# Designing a nanobody against a Cytophagales transposase family protein

The target is a transposase family protein from Cytophagales: MEISSYFETIADFRVQGRCLHALDDILALVLLGILADNDDFVEIVDFGQDNLAALRADFGLKLANGIPSVDTLERVFKHLNINSLQSCYNRLLTDL

The starting nanobody, numbered sequentially rather than by an antibody scheme: EVQLVESGGGLVQAGGSLRLSCVASGIISRLYVAAWYRQPPGNERDWVATIVRSIGLYADSVKGRFTVSRDNAKNTLYLQMNSLEPEDTATYYCWDRINKIWGQGTLVTVSS

Structure prediction before any mutation:
Amino acid sequence: MEISSYFETIADFRVQGRCLHALDDILALVLLGILADNDDFVEIVDFGQDNLAALRADFGLKLANGIPSVDTLERVFKHLNINSLQSCYNRLLTDL
Amino acid sequence: EVQLVESGGGLVQAGGSLRLSCVASGIISRLYVAAWYRQPPGNERDWVATIVRSIGLYADSVKGRFTVSRDNAKNTLYLQMNSLEPEDTATYYCWDRINKIWGQGTLVTVSS
């Protein structure tokens, strides 16, 4: 199942060359974590670590450097356009 | 309006199995992103499993014992529960994540 393509239109604000984690992987991880009833980024990181193999194999996430830190999730989501993100999530959930 | 109706609950001995069903009726519920929750007597509602299209995500307490699946033709979500334990006793609810609709629940009682 390939969900990362739904996030290709979201601009990556981060400094190139310093990003250990692809933006589309971060957004997909957080969505899947929320769908698995995780309420905050600490729980989402734990969810990701517990399910890394399934995230890669079944959902097509790359996660070349493992699971992002809580700080990474916080920084990414602080700077994103919330309306654009909600639109991408809603499109993905509707298409499933 | 979309409605969810759970069925398949009942009394079962420890070690036994049950299969729960959640049938969606109404114009647009597809159950592609849906979940099972359970509420043990006197406790809060707890997450059990989520299905994303054809792939299940599970609470640690049920991994390896429970399987969530869906029948597209019948617009039905299933929860196969194996190796049931008394701690699995609860009212089980279906949740449609897209339409934000709860079912009315089906009671599962696991006796020792």

All structures and binding effects here are computed, not measured.

## Trial 1: R53T

How does R53T compare with the baseline, the starting design, in affinity for the target?

It is predicted to fall short. Arg53, in the binder's CDR2 loop, rests against target Met1, whereas the threonine variant cannot be placed reliably. Threonine may lack the reach of arginine's long, flexible chain.

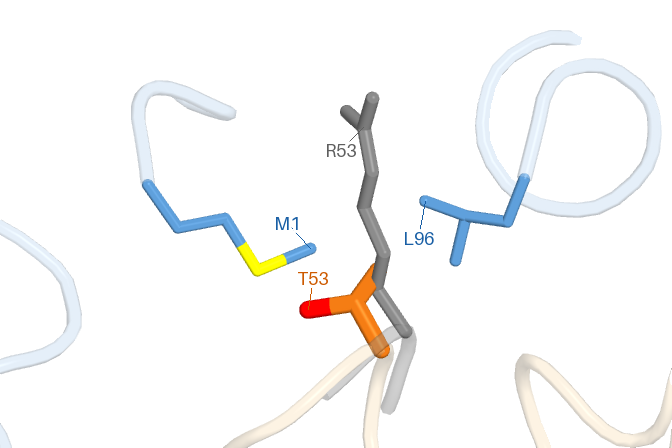
R53T near target Met1 and Leu96, with the old side chain gray, the new one orange and target residues blue. Throughout, dashed lines are the polar contacts of just the one model drawn; only those that persist from model to model count as bonds in the text.

## Trial 2: R30N/L57D

Should we expect R30N/L57D to leave binding intact, or change it?

Expect a change for the worse. Binder Arg30, in CDR1, hydrogen-bonds to the backbone of target Thr94, and binder Leu57, in CDR2, lies against target Ala36, Phe47 and Phe59. The variant's position is uncertain. A charged aspartate probably suits that nonpolar patch poorly, though neither mutation is tested alone.

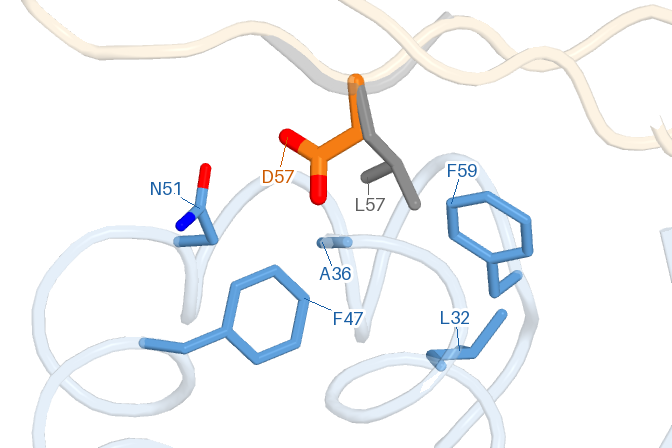
L57D near target Ala36, Phe47 and Phe59, with the variant laid onto the earlier design's pose.

## Trial 3: T50I/I55L

Does T50I/I55L damage the interface?

Yes, predicted binding suffers. In the binder's CDR2, Thr50 touches target Leu35 and hydrogen-bonds to its backbone, while Ile55 meets target Met1, Asp58 and Phe59. No dependable arrangement emerges for the variant. Isoleucine lacks the hydroxyl for that bond, but leucine's different branching could also contribute.

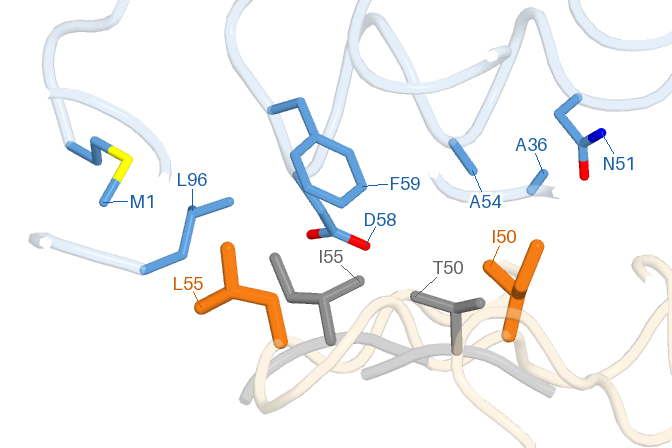
T50I/I55L near target Met1, Ala36, Asp58 and Phe59.

## Trial 4: R30S/Y32W

How does R30S/Y32W compare with the baseline?

Its predicted binding is weaker. Binder Arg30 bonds to the target's Thr94 backbone, and Tyr32, also in CDR1, leans on target Leu96. The variant has no well-defined placement. Tryptophan may be too bulky here, though its effect cannot be separated from serine's.

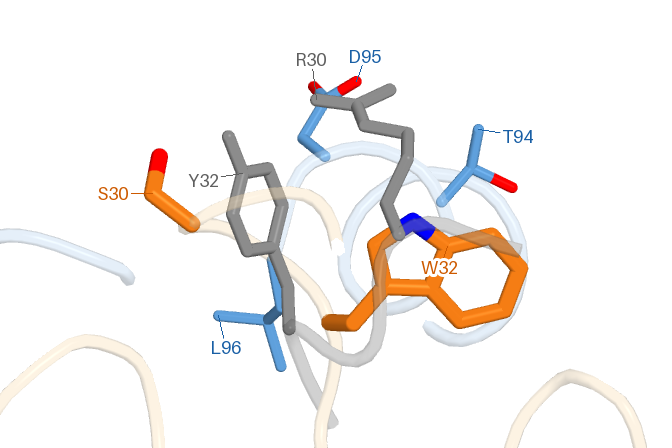
R30S/Y32W near target Thr94, Asp95 and Leu96.

## Trial 5: Y32V

Will Y32V preserve binding, or alter it?

It is predicted to improve binding greatly. Binder Val32 touches target Leu96 just as tyrosine does, so the contacts alone do not explain the gain. A smaller side chain may let CDR1 settle more comfortably beside the end of the target chain. Y32V joins the baseline.

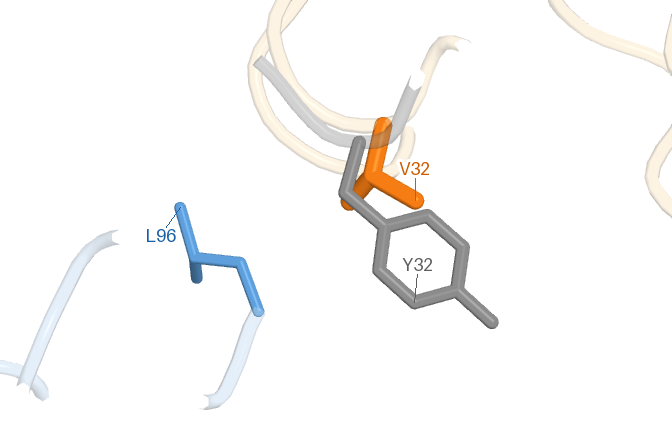
Y32V beside target Leu96.

## Trial 6: V33A

Is V33A harmful to the interface?

Yes, modelled binding declines. Val33, in the binder's CDR1, sits against target Leu35, while alanine only grazes target Leu93. Binder Val52 gains contact with target Leu32, but binder Arg53 and Ile55 lose target Met1. A lone methyl group probably fills too little of the space between the leucines.

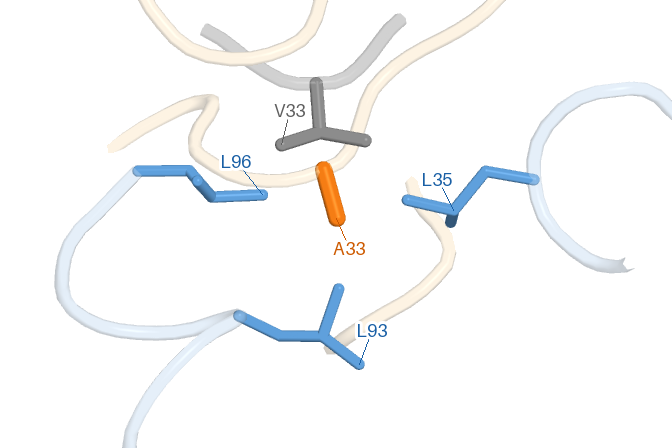
V33A among target Leu35, Leu93 and Leu96.

## Trial 7: R97K

Where does R97K stand against the baseline in affinity?

The two are predicted to match closely. In the binder's CDR3, both Arg97 and Lys97 lie against target Leu35. Each offers a long hydrocarbon stem, which may be all this contact needs. The baseline keeps arginine.

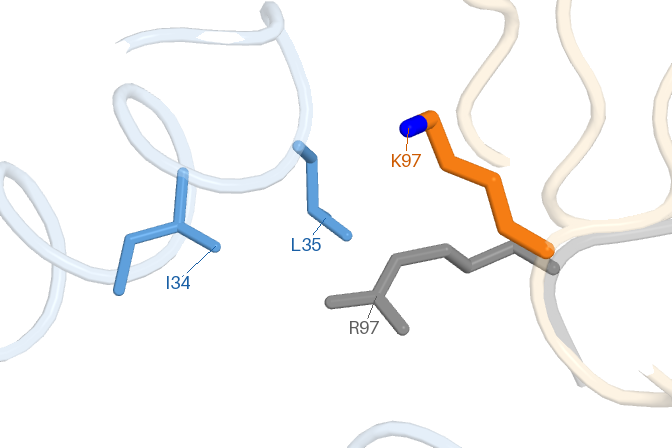
R97K near target Ile34 and Leu35.

## Trial 8: V33P/L57F

Should V33P/L57F leave binding as it is, or change it?

It is expected to change it for the better. Binder Pro33 keeps valine's contact with target Leu35 and adds Leu93. Binder Phe57 keeps target Ala36, Phe47 and Phe59 and adds Asn51. Both rings plausibly cover more surface, though this trial cannot divide the credit.

Nearby, binder Val52 gains target Leu32, and binder Arg53 hydrogen-bonds to the backbones of target Met1 and Leu96. Binder Val52, Arg53 and Ile55 stop nestling against Met1. Both mutations join Y32V in the baseline.

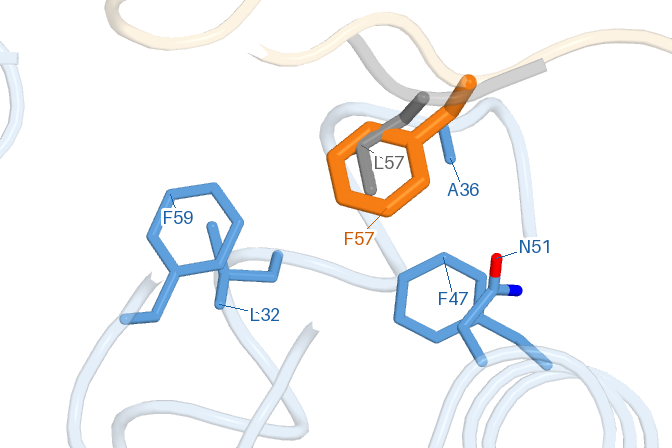
L57F near target Ala36, Phe47, Asn51 and Phe59.

## Trial 9: R30T

Does R30T weaken the interface?

No, binding is predicted to hold about level. Binder Arg30 bonds to the target's Thr94 backbone and touches its Asp95, while threonine makes no lasting contact. Those interactions seem dispensable, perhaps because water is an equally good partner. Arginine stays in the baseline.

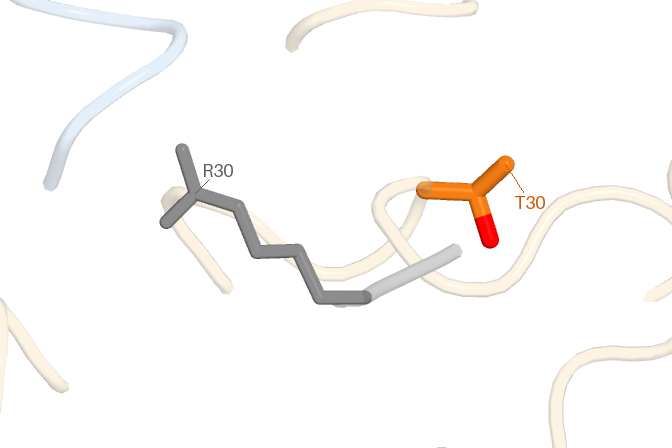
R30T, with the old binder laid onto the new pose and no target residue close enough to draw.

## Trial 10: F57L

How does the reversion F57L compare with the baseline?

It falls short in predicted affinity. Binder Leu57 retains target Ala36, Phe47 and Phe59 but loses Asn51, and binder Asp60 comes near the like-charged target Asp50. This isolates a benefit of Phe57, whose broad ring probably fits the partly aromatic patch better.

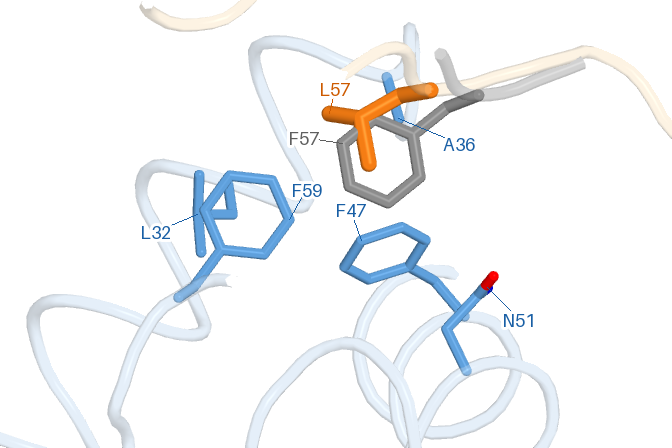
F57L near target Ala36, Phe47, Asn51 and Phe59.

## Trial 11: R53Y/I55G

Should we expect R53Y/I55G to maintain binding, or shift it?

Expect a large shift for the worse. Binder Tyr53 still touches target Leu96 but lacks arginine's hydrogen bonds to the Met1 and Leu96 backbones. Binder Gly55, with no side chain, gives up target Asp58 and only brushes Phe59. Binder Phe57 gains target Leu32, while binder Asp60 nears target Asp50. Either mutation could account for the decline.

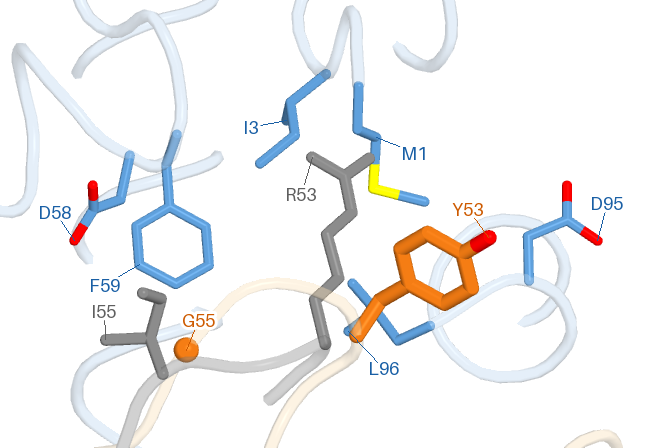
R53Y/I55G near target Met1, Asp58, Phe59 and Leu96.

## Trial 12: V32N

Does V32N damage the interface?

No, predicted binding benefits. Binder Asn32 trades valine's nonpolar contact with target Leu96 for a hydrogen bond to its backbone, and binder Pro33 now reaches Leu96 too. A compact amide seems to suit this chain end. The gain comes even though binder Arg53 and Arg70 lose hydrogen bonds to Leu96 and binder Asp60 approaches target Asp50. The baseline now carries Asn32, Pro33 and Phe57.

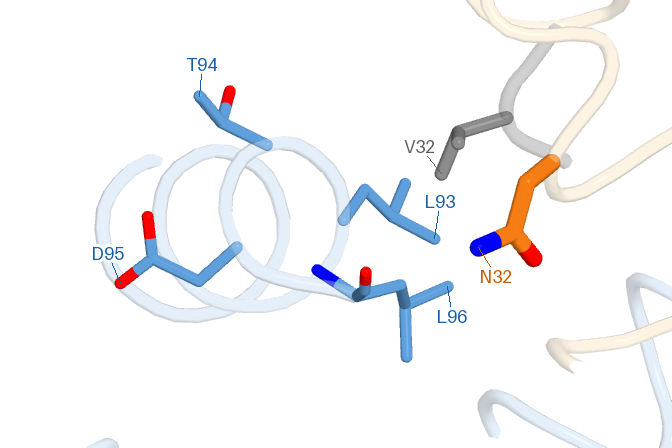
V32N near target Leu93, Thr94, Asp95 and Leu96.

## Trial 13: R53Y/F57L

How does R53Y/F57L measure up to the baseline?

It is predicted to fall far short. In the baseline, binder Arg53 touches target Leu96, and binder Phe57 covers target Ala36, Phe47, Asn51 and Phe59. The variant cannot be positioned with confidence. F57L is unfavorable alone in trial 10, but the share due to each mutation here is unknown.

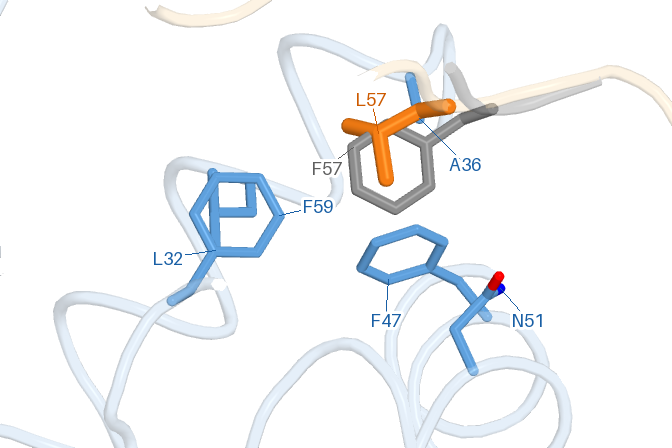
F57L near target Ala36, Phe47, Asn51 and Phe59.

## Trial 14: R53Y

Will R53Y on its own leave binding intact, or change it?

It is predicted to make binding much worse. Binder Tyr53 keeps arginine's contact with target Leu96 and adds Met1, and binder Asn32 also settles against Leu96. These added contacts do not explain the loss. Arginine's flexibility may matter, or its positive charge near the target's acidic Asp58 and Asp95.

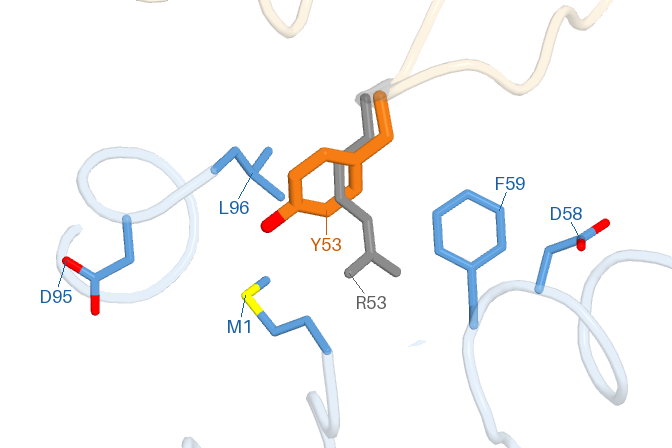
R53Y near target Met1, Asp58, Asp95 and Leu96.

## Trial 15: P33G

Does P33G harm the interface?

Yes, modelled binding suffers badly. Binder Pro33 fits against target Leu35, Leu93 and Leu96, while glycine holds none of them steadily. Binder Asn32 gains contact with Leu96 and binder Asp60 leaves target Asp50, but binder Arg30 loses its bond to target Thr94 and binder Val52 loses Leu96. Glycine probably leaves a gap and loosens CDR1.

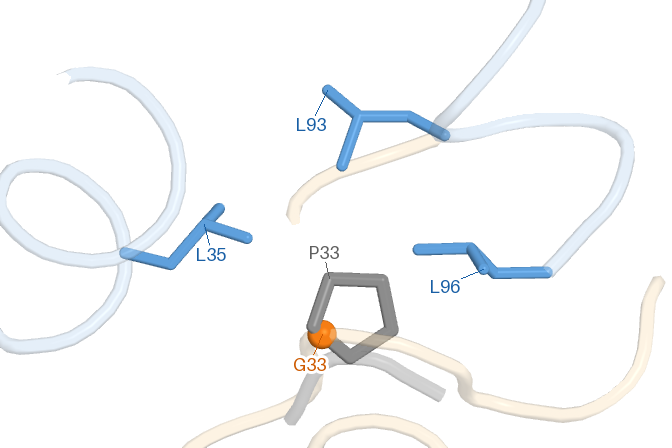
P33G among target Leu35, Leu93 and Leu96.

## Trial 16: R53V

How does R53V compare with the baseline in affinity?

It is predicted to be far weaker. Binder Arg53 lies along target Leu96, whereas the valine variant finds no reliable placement. Threonine, tyrosine and valine all lack arginine's charge and flexible reach, so either property could be what this position needs.

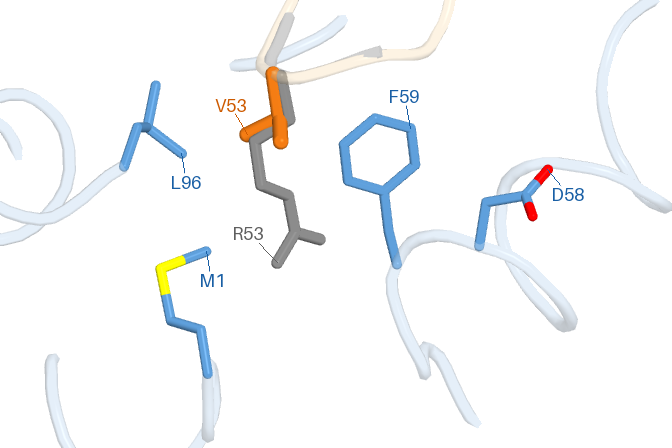
R53V near target Met1, Asp58, Phe59 and Leu96, with the variant laid onto the earlier design's pose.

## Trial 17: P33F

Should P33F keep binding unchanged, or alter it?

It is expected to weaken binding sharply. Binder Pro33 tucks among target Leu35, Leu93 and Leu96, but with phenylalanine the arrangement of the complex is uncertain. Taken with alanine and glycine, this suggests a snug site that a large ring overfills.

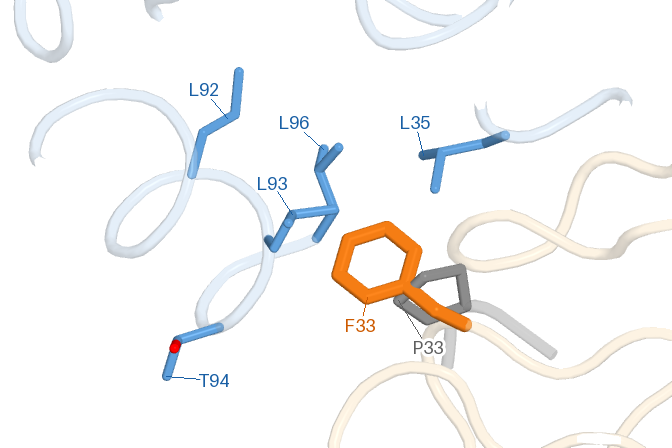
P33F near target Leu35, Leu93 and Leu96.

## Trial 18: T50H

Is the interface damaged by T50H?

Yes, predicted binding drops steeply. Binder Thr50 both touches target Leu35 and hydrogen-bonds to its backbone, and the histidine variant yields no trustworthy placement. Histidine can form hydrogen bonds, but its ring is probably too large to reproduce the geometry of threonine's hydroxyl.

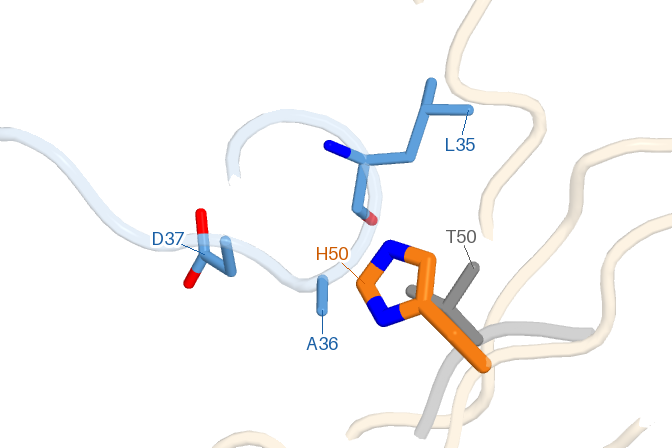
T50H near target Leu35, Ala36 and Asp37.

## Trial 19: V52S

Where does V52S stand relative to the baseline?

It falls well below it in predicted affinity. Val52, in the binder's CDR2, bridges target Leu32, Phe59 and Leu96, while the serine variant's position is unresolved. A small polar side chain probably leaves this hydrophobic cluster poorly filled.

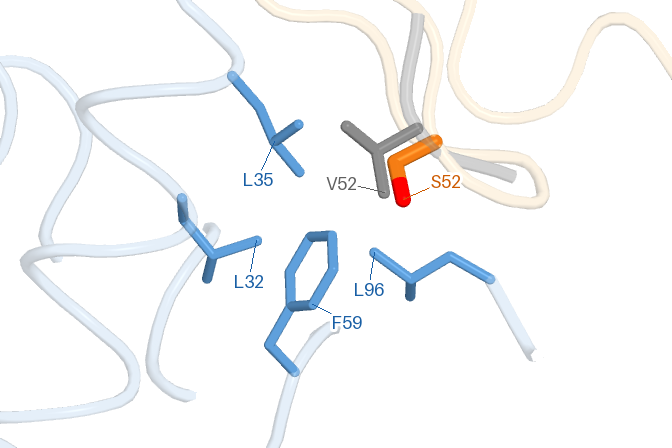
V52S near target Leu32, Phe59 and Leu96.

## The final design and the target's preferences

The best design comes from trial 12 and carries Y32N/V33P/L57F. It is predicted to bind far better than the start, through a confidently modelled interface.

Its sequence is: EVQLVESGGGLVQAGGSLRLSCVASGIISRLNPAAWYRQPPGNERDWVATIVRSIGFYADSVKGRFTVSRDNAKNTLYLQMNSLEPEDTATYYCWDRINKIWGQGTLVTVSS

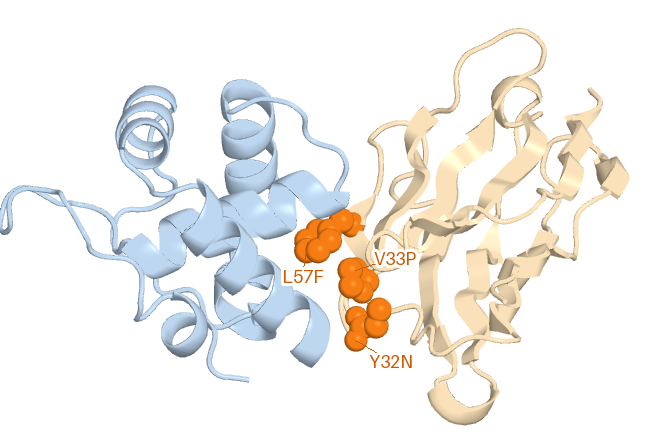
The final complex, with the target pale blue, the binder pale orange and side chains that differ from the start as orange spheres.

The predictions favor closely fitted nonpolar side chains over the target's hydrophobic surface. At binder position 33, proline suits target Leu35, Leu93 and Leu96, though it is never compared with valine in isolation. Binder Val52 suits target Leu32, Phe59 and Leu96, and phenylalanine is preferred to leucine at binder position 57, beside target Ala36, Phe47, Asn51 and Phe59.

They also favor compact hydrogen-bonding partners for the target's backbone, with binder Asn32 at Leu96 and binder Thr50 at Leu35. Arginine is preferred at binder position 53, for reasons the contacts leave open. Binder positions 30 and 97 look more tolerant, accepting threonine and lysine respectively. The binder's framework residues Tyr37 and Trp47 meet target Asp37, and its Ile98 meets target Leu93, but these are untested, and Ile55 is changed only in pairs.

The predictions argue against aromatic bulk at binder positions 32, 33 and 50, very small side chains at 33, serine at 52 and, less certainly, a negative charge at 57.